Researcher: This site on the BRCT domain of the Leishmania major Pescadillo homolog mixes greasy helical surface with lysine and arginine. How does an antibody Fv cover the first while accommodating the charges?

The target sequence: KVRELFRGLTFFISREVPAKHFALVINACGGRVATDYVPSNITHVVVDRPALPPGMKKHDQLEYVQPQYIFDCLNARLVLPVTGYRI

The starting Fv: VH: QVQLVQSGAEVKKPGASVKVSCKASGYDIEEEQLNWMRQAPGQGLEWMGWIIQAFDLITYADKFQGRVTFTLDTSISTAYMELSRLRSDDTAVYYCARSDDDDDEYQEIIKIWGQGTLVTVSS VL: DVVMTQSPLSLPVTLGQPASISCRSSQSLLHTDGKNYLHWYLQKPGQSPQLLIYLASNRFSGVPDRFSGSGSGTDFTLKISRVEAEDVGVYYCMQSLHYPLTFGQGTKLEIK

Modelled complex:
């Protein structure tokens, strides 16, 4: 059931990522998009750069992934391992 | 200005199918979530499902699974809802509705509704 | 399915007086993101529904400030501080956290 693909997952989309279509897909698949970077409230951070943005402190409990992760999961109909998508 | 204009009223017999159209102006219909609802006479609203054509994402409410089909013809900016094997309790006004993508909350909030299409199913 | 229960179902109000409509859900509408996925719509006579309040308390663009929404979890309220003739119609709450999306039964507001 693709509408439940991201159930329980909350994504924060870094400001350099063009968020419209990613947010639409995340929501359509049962995920949530956070408006603020609050590590206790999110599970994944979407970053389109080789390093974290200035002022963004890394937290070990969060997955920091490239934007392509979201569409590859959708195309596969499966939450993929993050290993190949980590920044 | 965004508008959704639906096809005119229809009268159908039990067992037939109906296809309601929903024409969008002012935006690209295939990249938005388009919802379908219905409202039986004198009663409340019932959600039927949604479609996002650009990503091949479709959700039908379980009650309608197997009887309803959502499609789009992007060349004329028109969405369709087809309901088959009609029964008298399918008599309702059918609505298309979409969310506005200007929302800073990144939430799919149903904002713009078509004018409704009355479908009457009677012998 | 999440059941949305509105009270009252019929609400006669004198012009200029306040009105209050309750909506209770059978499951919490508060998501871990801190937002309540509860929305209010008005269906004026002969018209399609129109959005008034989204995410429990945010007024949609163009909605007069006499409309306000409040509540969290399972209990929500729509208030109209001073009812005007144009407010006549049926008010619906709707939840968007759980599939299928579900509406309350409606509250018919009339001028007495």
């Amino acid at each position: 059931k693709v509408r439940e693909l991201f159930r329980g997952l909350t994504f924060f989309i870094s400001r350099e990522v063009p968020a419209k279509h990613f947010a639409l897909v995340i929501n359509a698949c049962g995920g949530r998009v956070a408006t603020d970077y609050v590590p206790s409230n999110i599970t994944h951070v979407v970053v389109d750069r080789p390093a974290l943005p200035p002022g963004m402190k890394k937290h070990d409990q969060l997955e920091y992934v490239q934007p392509q992760y979201i569409f590859d999961c959708l195309n596969a109909r499966l939450v993929l391992p993050v290993t190949g998508y980590r920044i | 200005q965004v508008q959704l204009v639906q096809s005119g009223a229809e009268v159908k017999k039990p067992g037939a199918s109906v296809k309601v159209s929903c024409k969008a102006s002012g935006y690209d219909i295939e990249e938005e979530q388009l919802n379908w609802m219905r409202q039986a006479p004198g009663q409340g609203l019932e959600w039927m499902g949604w479609i996002i054509q650009a990503f091949d994402l479709i959700t039908y409410a379980d009650k309608f699974q197997g009887r309803v089909t959502f499609t789009l013809d992007t060349s004329i900016s028109t969405a369709y809802m087809e309901l088959s094997r009609l029964r008298s309790d399918d008599t309702a006004v059918y609505y298309c509705a979409r969310s506005d993508d200007d929302d800073d909350e990144y939430q799919e909030i149903i904002k713009i509704w078509g004018q409704g299409t009355l479908v009457t199913v009677s012998s | 399915d999440v059941v949305m229960t509105q009270s009252p179902l019929s609400l006669p109000v004198t012009l200029g007086q306040p009105a209050s409509i309750s909506c209770r859900s059978s499951q919490s509408l508060l998501h871990t993101d801190g937002k309540n996925y509860l929305h209010w719509y008005l269906q004026k006579p002969g018209q399609s529904p129109q959005l008034l309040i989204y995410l429990a308390s945010n007024r949609f663009s163009g909605v007069p400030d006499r409309f306000s929404g409040s509540g969290s979890g399972t209990d929500f309220t729509l208030k109209i501080s001073r009812v005007e003739a144009e407010d006549v119609g049926v008010y619906y709450c709707m939840q968007s956290l759980h599939y299928p999306l579900t509406f309350g039964q409606g509250t018919k507001l009339e001028i007495k």

Modeller: We can follow that swap by swap. All structures and binding changes here are computed, with no laboratory measurement. H: and L: mark the binder's heavy and light chains, each numbered sequentially; unprefixed residues, such as H21 or L24, are the target's.

Researcher: Is H:E32A harmful or helpful?

Modeller: Very harmful, by prediction. In CDR-H1, H:E32 forms a salt bridge with K20. Alanine cannot, and the variant has no reliable placement on the target, which suggests the charge pair is an anchor.

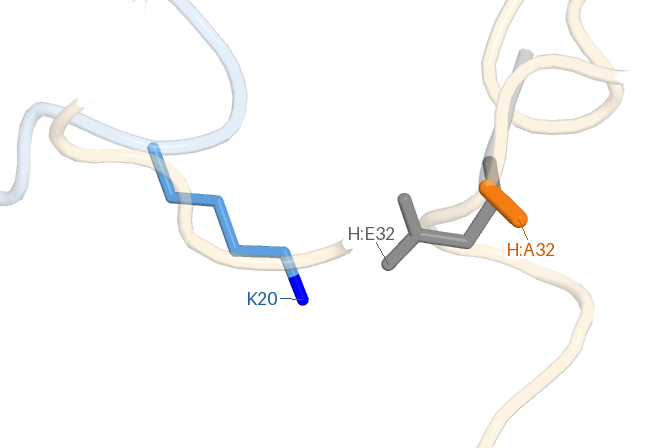
H:E32A overlaid on the earlier pose, with the old side chain gray, the new one orange and target K20 blue. Each close-up shows one of several predicted models, with close polar atoms joined by dashes; the text follows the consensus of the predictions, so the two can differ.

Researcher: With H:L57V, would the binder hold on more firmly?

Modeller: No, it is expected to hold far less firmly. This CDR-H2 leucine rests against V2 and C29, and with valine the docking becomes uncertain. Valine is also hydrophobic, but probably too short to reach.

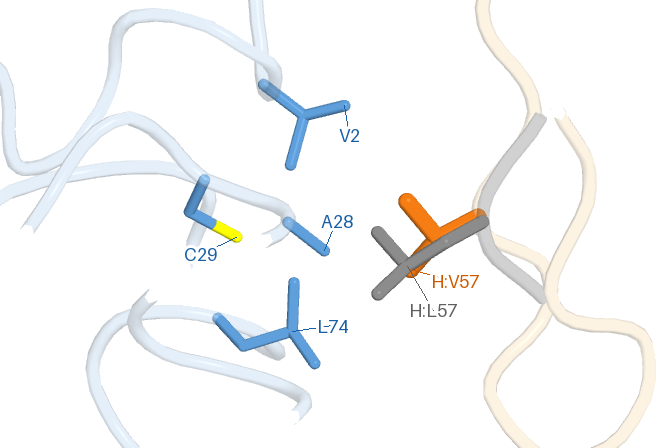
H:L57V with target V2, A28, C29 and L74.

Researcher: Say what H:E31H does to the interaction.

Modeller: Nothing notable; the modelled interaction holds. The CDR-H1 glutamate hydrogen-bonds to H21, and histidine leans against it instead, apparently an even trade. The starting design remains the current lead.

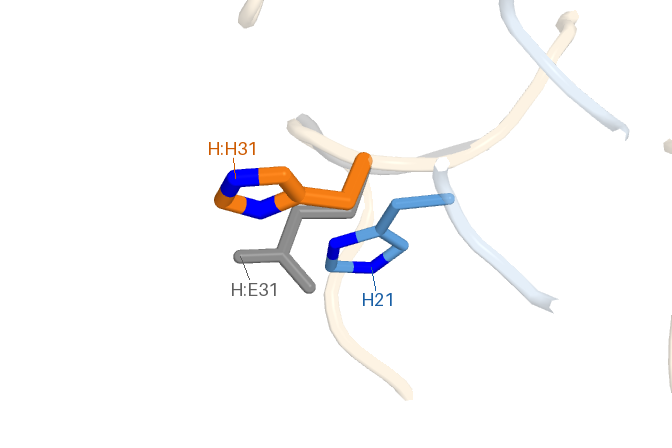
H:E31H beside target H21.

Researcher: Any binding penalty from L:K35Q?

Modeller: Yes, a predicted penalty. The CDR-L1 lysine only grazes V33 and T35, yet glutamine leaves the binding mode unresolved. Such faint contacts do not explain the loss.

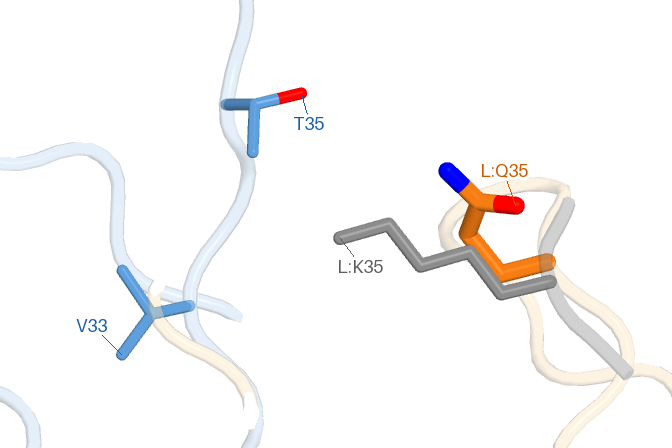
L:K35Q with target V33 and T35.

Researcher: Would H:Y106N bind more weakly than the current lead, or more strongly?

Modeller: More weakly, the prediction says. This CDR-H3 tyrosine lies across A19, A23, V33 and T35, while its backbone hydrogen-bonds to N27. The variant finds no convincing fit, presumably because small, polar asparagine cannot replace the ring's broad surface.

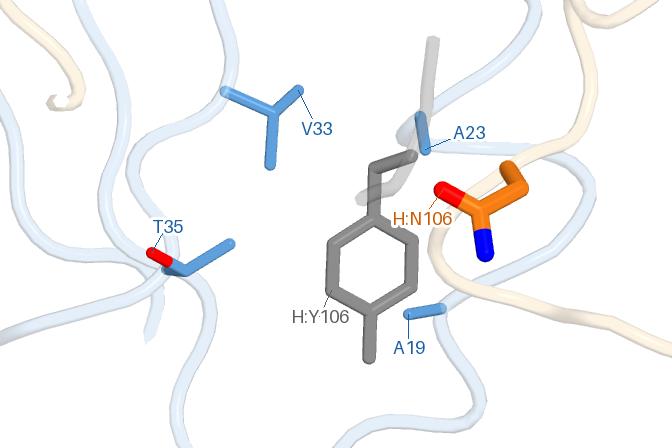
H:Y106N with target A19, A23, V33 and T35.

Researcher: Is H:F55M something I'd regret ordering?

Modeller: Probably; computed binding gets worse. The CDR-H2 phenylalanine nestles among H21, L24, V25 and F71. Methionine gives no dependable complex, suggesting this patch prefers a rigid ring to a flexible hydrophobic chain.

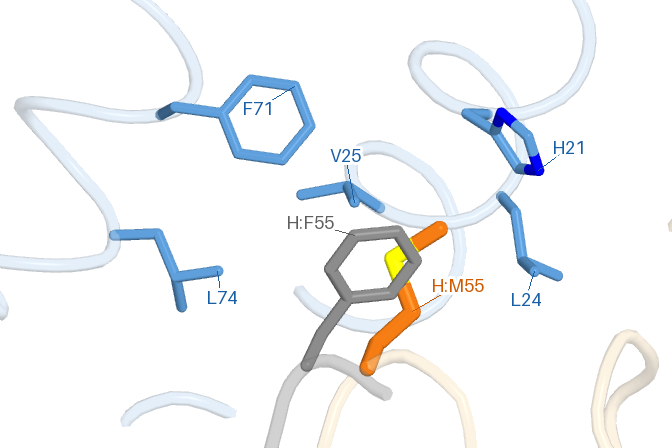
H:F55M with target H21, L24, V25, F71 and L74.

Researcher: Does L:D33Y hurt or help?

Modeller: Neither, as modelled. The CDR-L1 aspartate just brushes R32. Tyrosine meets T10, R32, A34 and N41 and hydrogen-bonds to the V33 backbone. CDR-H3 also gains contacts with K20, V33 and T35, while L:H31 loses its hydrogen bond to R32. A wider footprint need not be a better one, and the swap is left out.

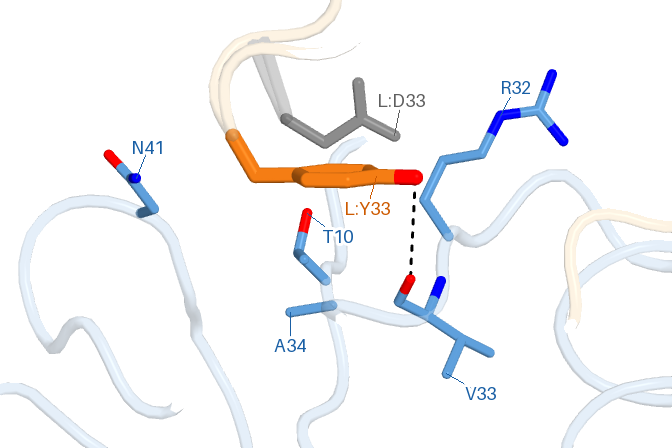
L:D33Y with target T10, R32, V33, A34 and N41.

Researcher: Would H:D101Y give a firmer hold?

Modeller: Yes, a firmer predicted hold, and this variant becomes the current lead. The CDR-H3 aspartate contacts K20; tyrosine covers both K20 and A23, plausibly burying more nonpolar helix surface. Shifts elsewhere may contribute: L:K35 gains a hydrogen bond to the V33 backbone and L:Y37 one to R32, while those from H:E31 to H21 and L:H31 to R32 disappear.

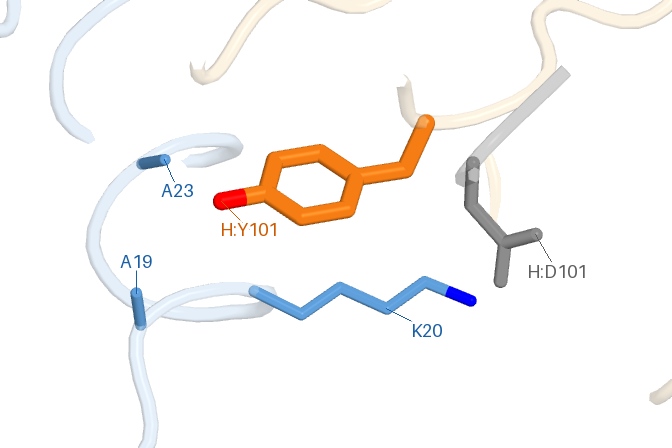
H:D101Y with target A19, K20 and A23.

Researcher: What does H:F55Y do to the interaction?

Modeller: The computed interaction holds about steady. Tyrosine keeps the contacts with L24, V25 and F71, adds L74, and hydrogen-bonds to H21 where phenylalanine simply touches it. That fits a preference for an aromatic ring, with no net reward for the hydroxyl. Phenylalanine stays.

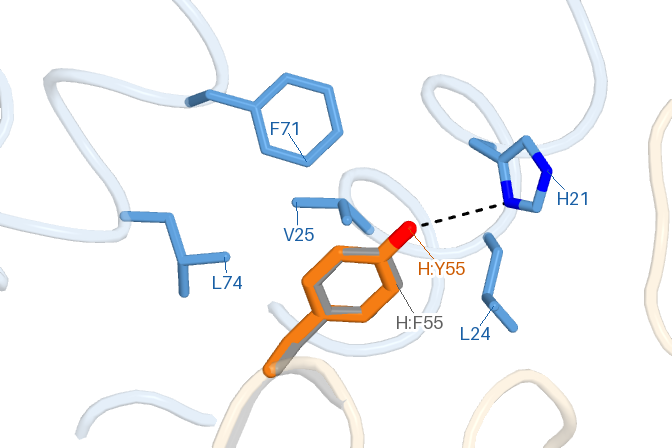
H:F55Y with target H21, L24, V25, F71 and L74.

Researcher: Does H:E31D carry a binding penalty?

Modeller: None is predicted, and no bonus either. In the current lead, this glutamate only skims H21 and L24; the shorter aspartate skims just L24. With histidine also tolerated, the position seems to bear little load. Glutamate remains.

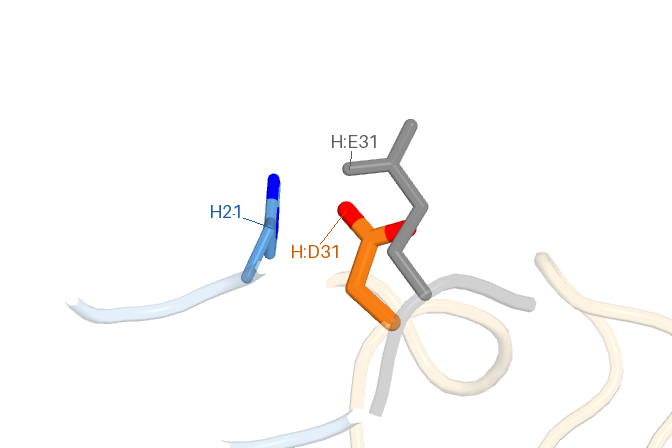
H:E31D near target H21.

Researcher: Would the H:Q107D variant be weaker or stronger?

Modeller: Far weaker, by prediction. This CDR-H3 glutamine hydrogen-bonds to N27, and with aspartate the binder cannot be placed with confidence. Aspartate is shorter, lacks the amide donor and adds charge to an already acidic loop; any of these could matter.

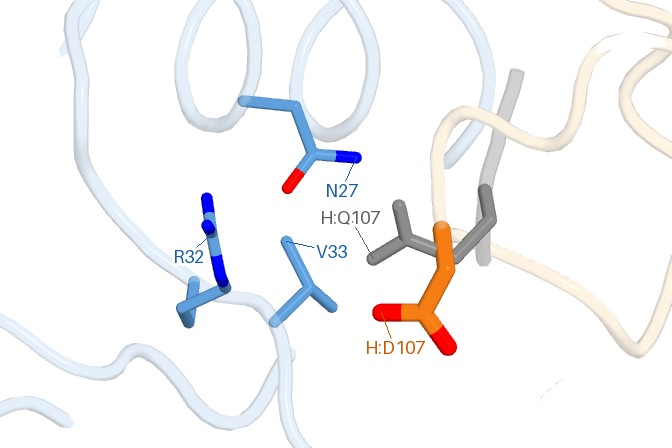
H:Q107D with target N27, R32 and V33.

Researcher: Would I regret ordering L:Y99F?

Modeller: No, it improves predicted binding and joins the current lead. Both rings sit against R3 from CDR-L3, so the contacts do not explain the gain. Perhaps the hydroxyl costs something to pull out of water and earns nothing back.

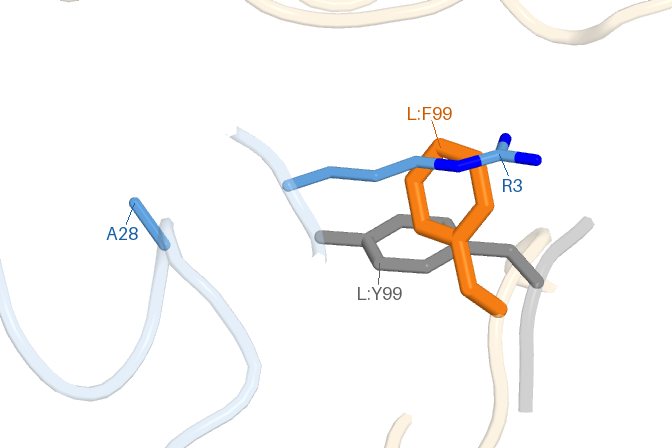
L:Y99F with target R3 and A28.

Researcher: Is H:Y101L harmful or helpful?

Modeller: Severely harmful, as computed. Tyrosine spans K20 and A23, whereas leucine yields no trustworthy arrangement. Since even aspartate supports docking here, greasiness alone seems insufficient; the flat ring may fit where a branched chain does not.

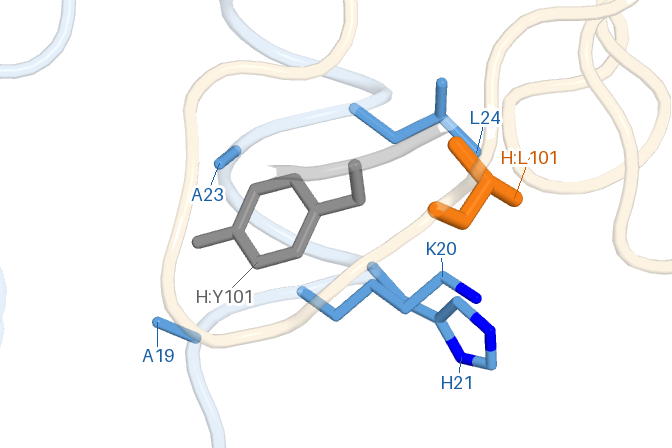
H:Y101L overlaid on the earlier pose, with target A19, K20, H21, A23 and L24.

Researcher: Would the binder grip more firmly with H:E105Y?

Modeller: Yes, it is expected to, and the swap enters the current lead. The CDR-H3 glutamate has only glancing contact with T35, as does tyrosine with V33 and T35. That hardly accounts for the improvement, though reducing the loop's crowded negative charge might.

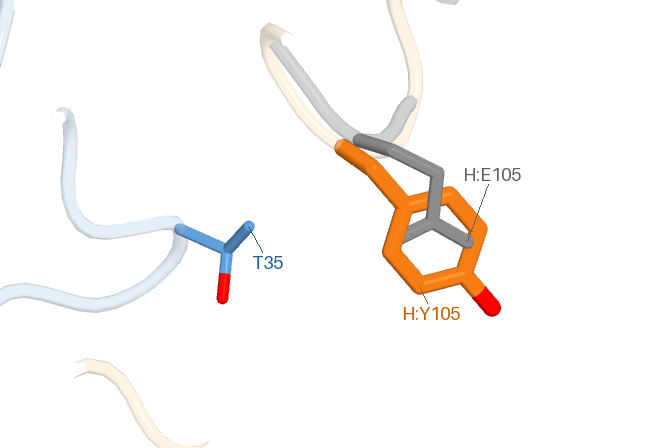
H:E105Y near target T35.

Researcher: Tell me what H:W50L does to the interaction.

Modeller: It loosens the modelled interaction. The CDR-H2 tryptophan presses on A28, while leucine makes no lasting target contact. Elsewhere, H:L57 picks up V25, L:L97 meets R32 and the H:Y60 backbone hydrogen-bonds to R3, but L:Y37 loses its hydrogen bond to R32. Those gains apparently fail to compensate, so tryptophan stays.

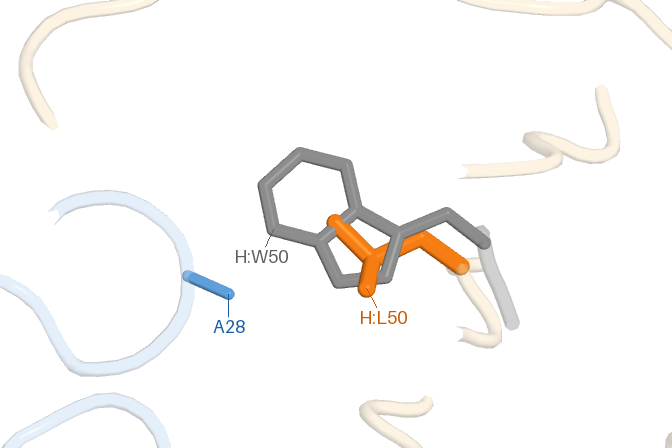
H:W50L beside target A28.

Researcher: Which design comes out best overall?

Modeller: The one combining H:D101Y, H:E105Y and L:Y99F. It is predicted to bind far better than the start, with a confidently modelled interface.

Its sequence: VH: QVQLVQSGAEVKKPGASVKVSCKASGYDIEEEQLNWMRQAPGQGLEWMGWIIQAFDLITYADKFQGRVTFTLDTSISTAYMELSRLRSDDTAVYYCARSDYDDDYYQEIIKIWGQGTLVTVSS VL: DVVMTQSPLSLPVTLGQPASISCRSSQSLLHTDGKNYLHWYLQKPGQSPQLLIYLASNRFSGVPDRFSGSGSGTDFTLKISRVEAEDVGVYYCMQSLHFPLTFGQGTKLEIK

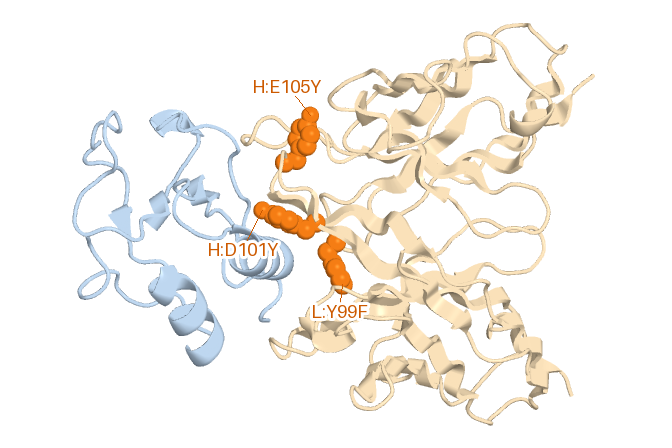
The final complex, with the target pale blue, the binder pale orange and the side chains from H:D101Y, H:E105Y and L:Y99F as orange spheres.

Researcher: What does this target want from a binder?

Modeller: The predictions favor well-fitting hydrophobic side chains over the helices: tryptophan at H:50 against A28, phenylalanine or tyrosine at H:55 against L24, V25 and F71, and leucine at H:57 reaching V2 and C29. In CDR-H3, they favor tyrosine at H:101 over K20 and A23, and at H:106 across A19, V33 and T35.

Around that core, they favor polar partners: glutamate at H:32 for K20, glutamine at H:107 near N27 and lysine at L:35 by the V33 backbone. Phenylalanine at L:99 and tyrosine at H:105 help for less evident reasons, while H:31 tolerates some variety. They argue against removing the K20 salt bridge, shortening H:L57, putting aspartate at H:107 or trading the core rings for nonaromatic side chains, even greasy ones.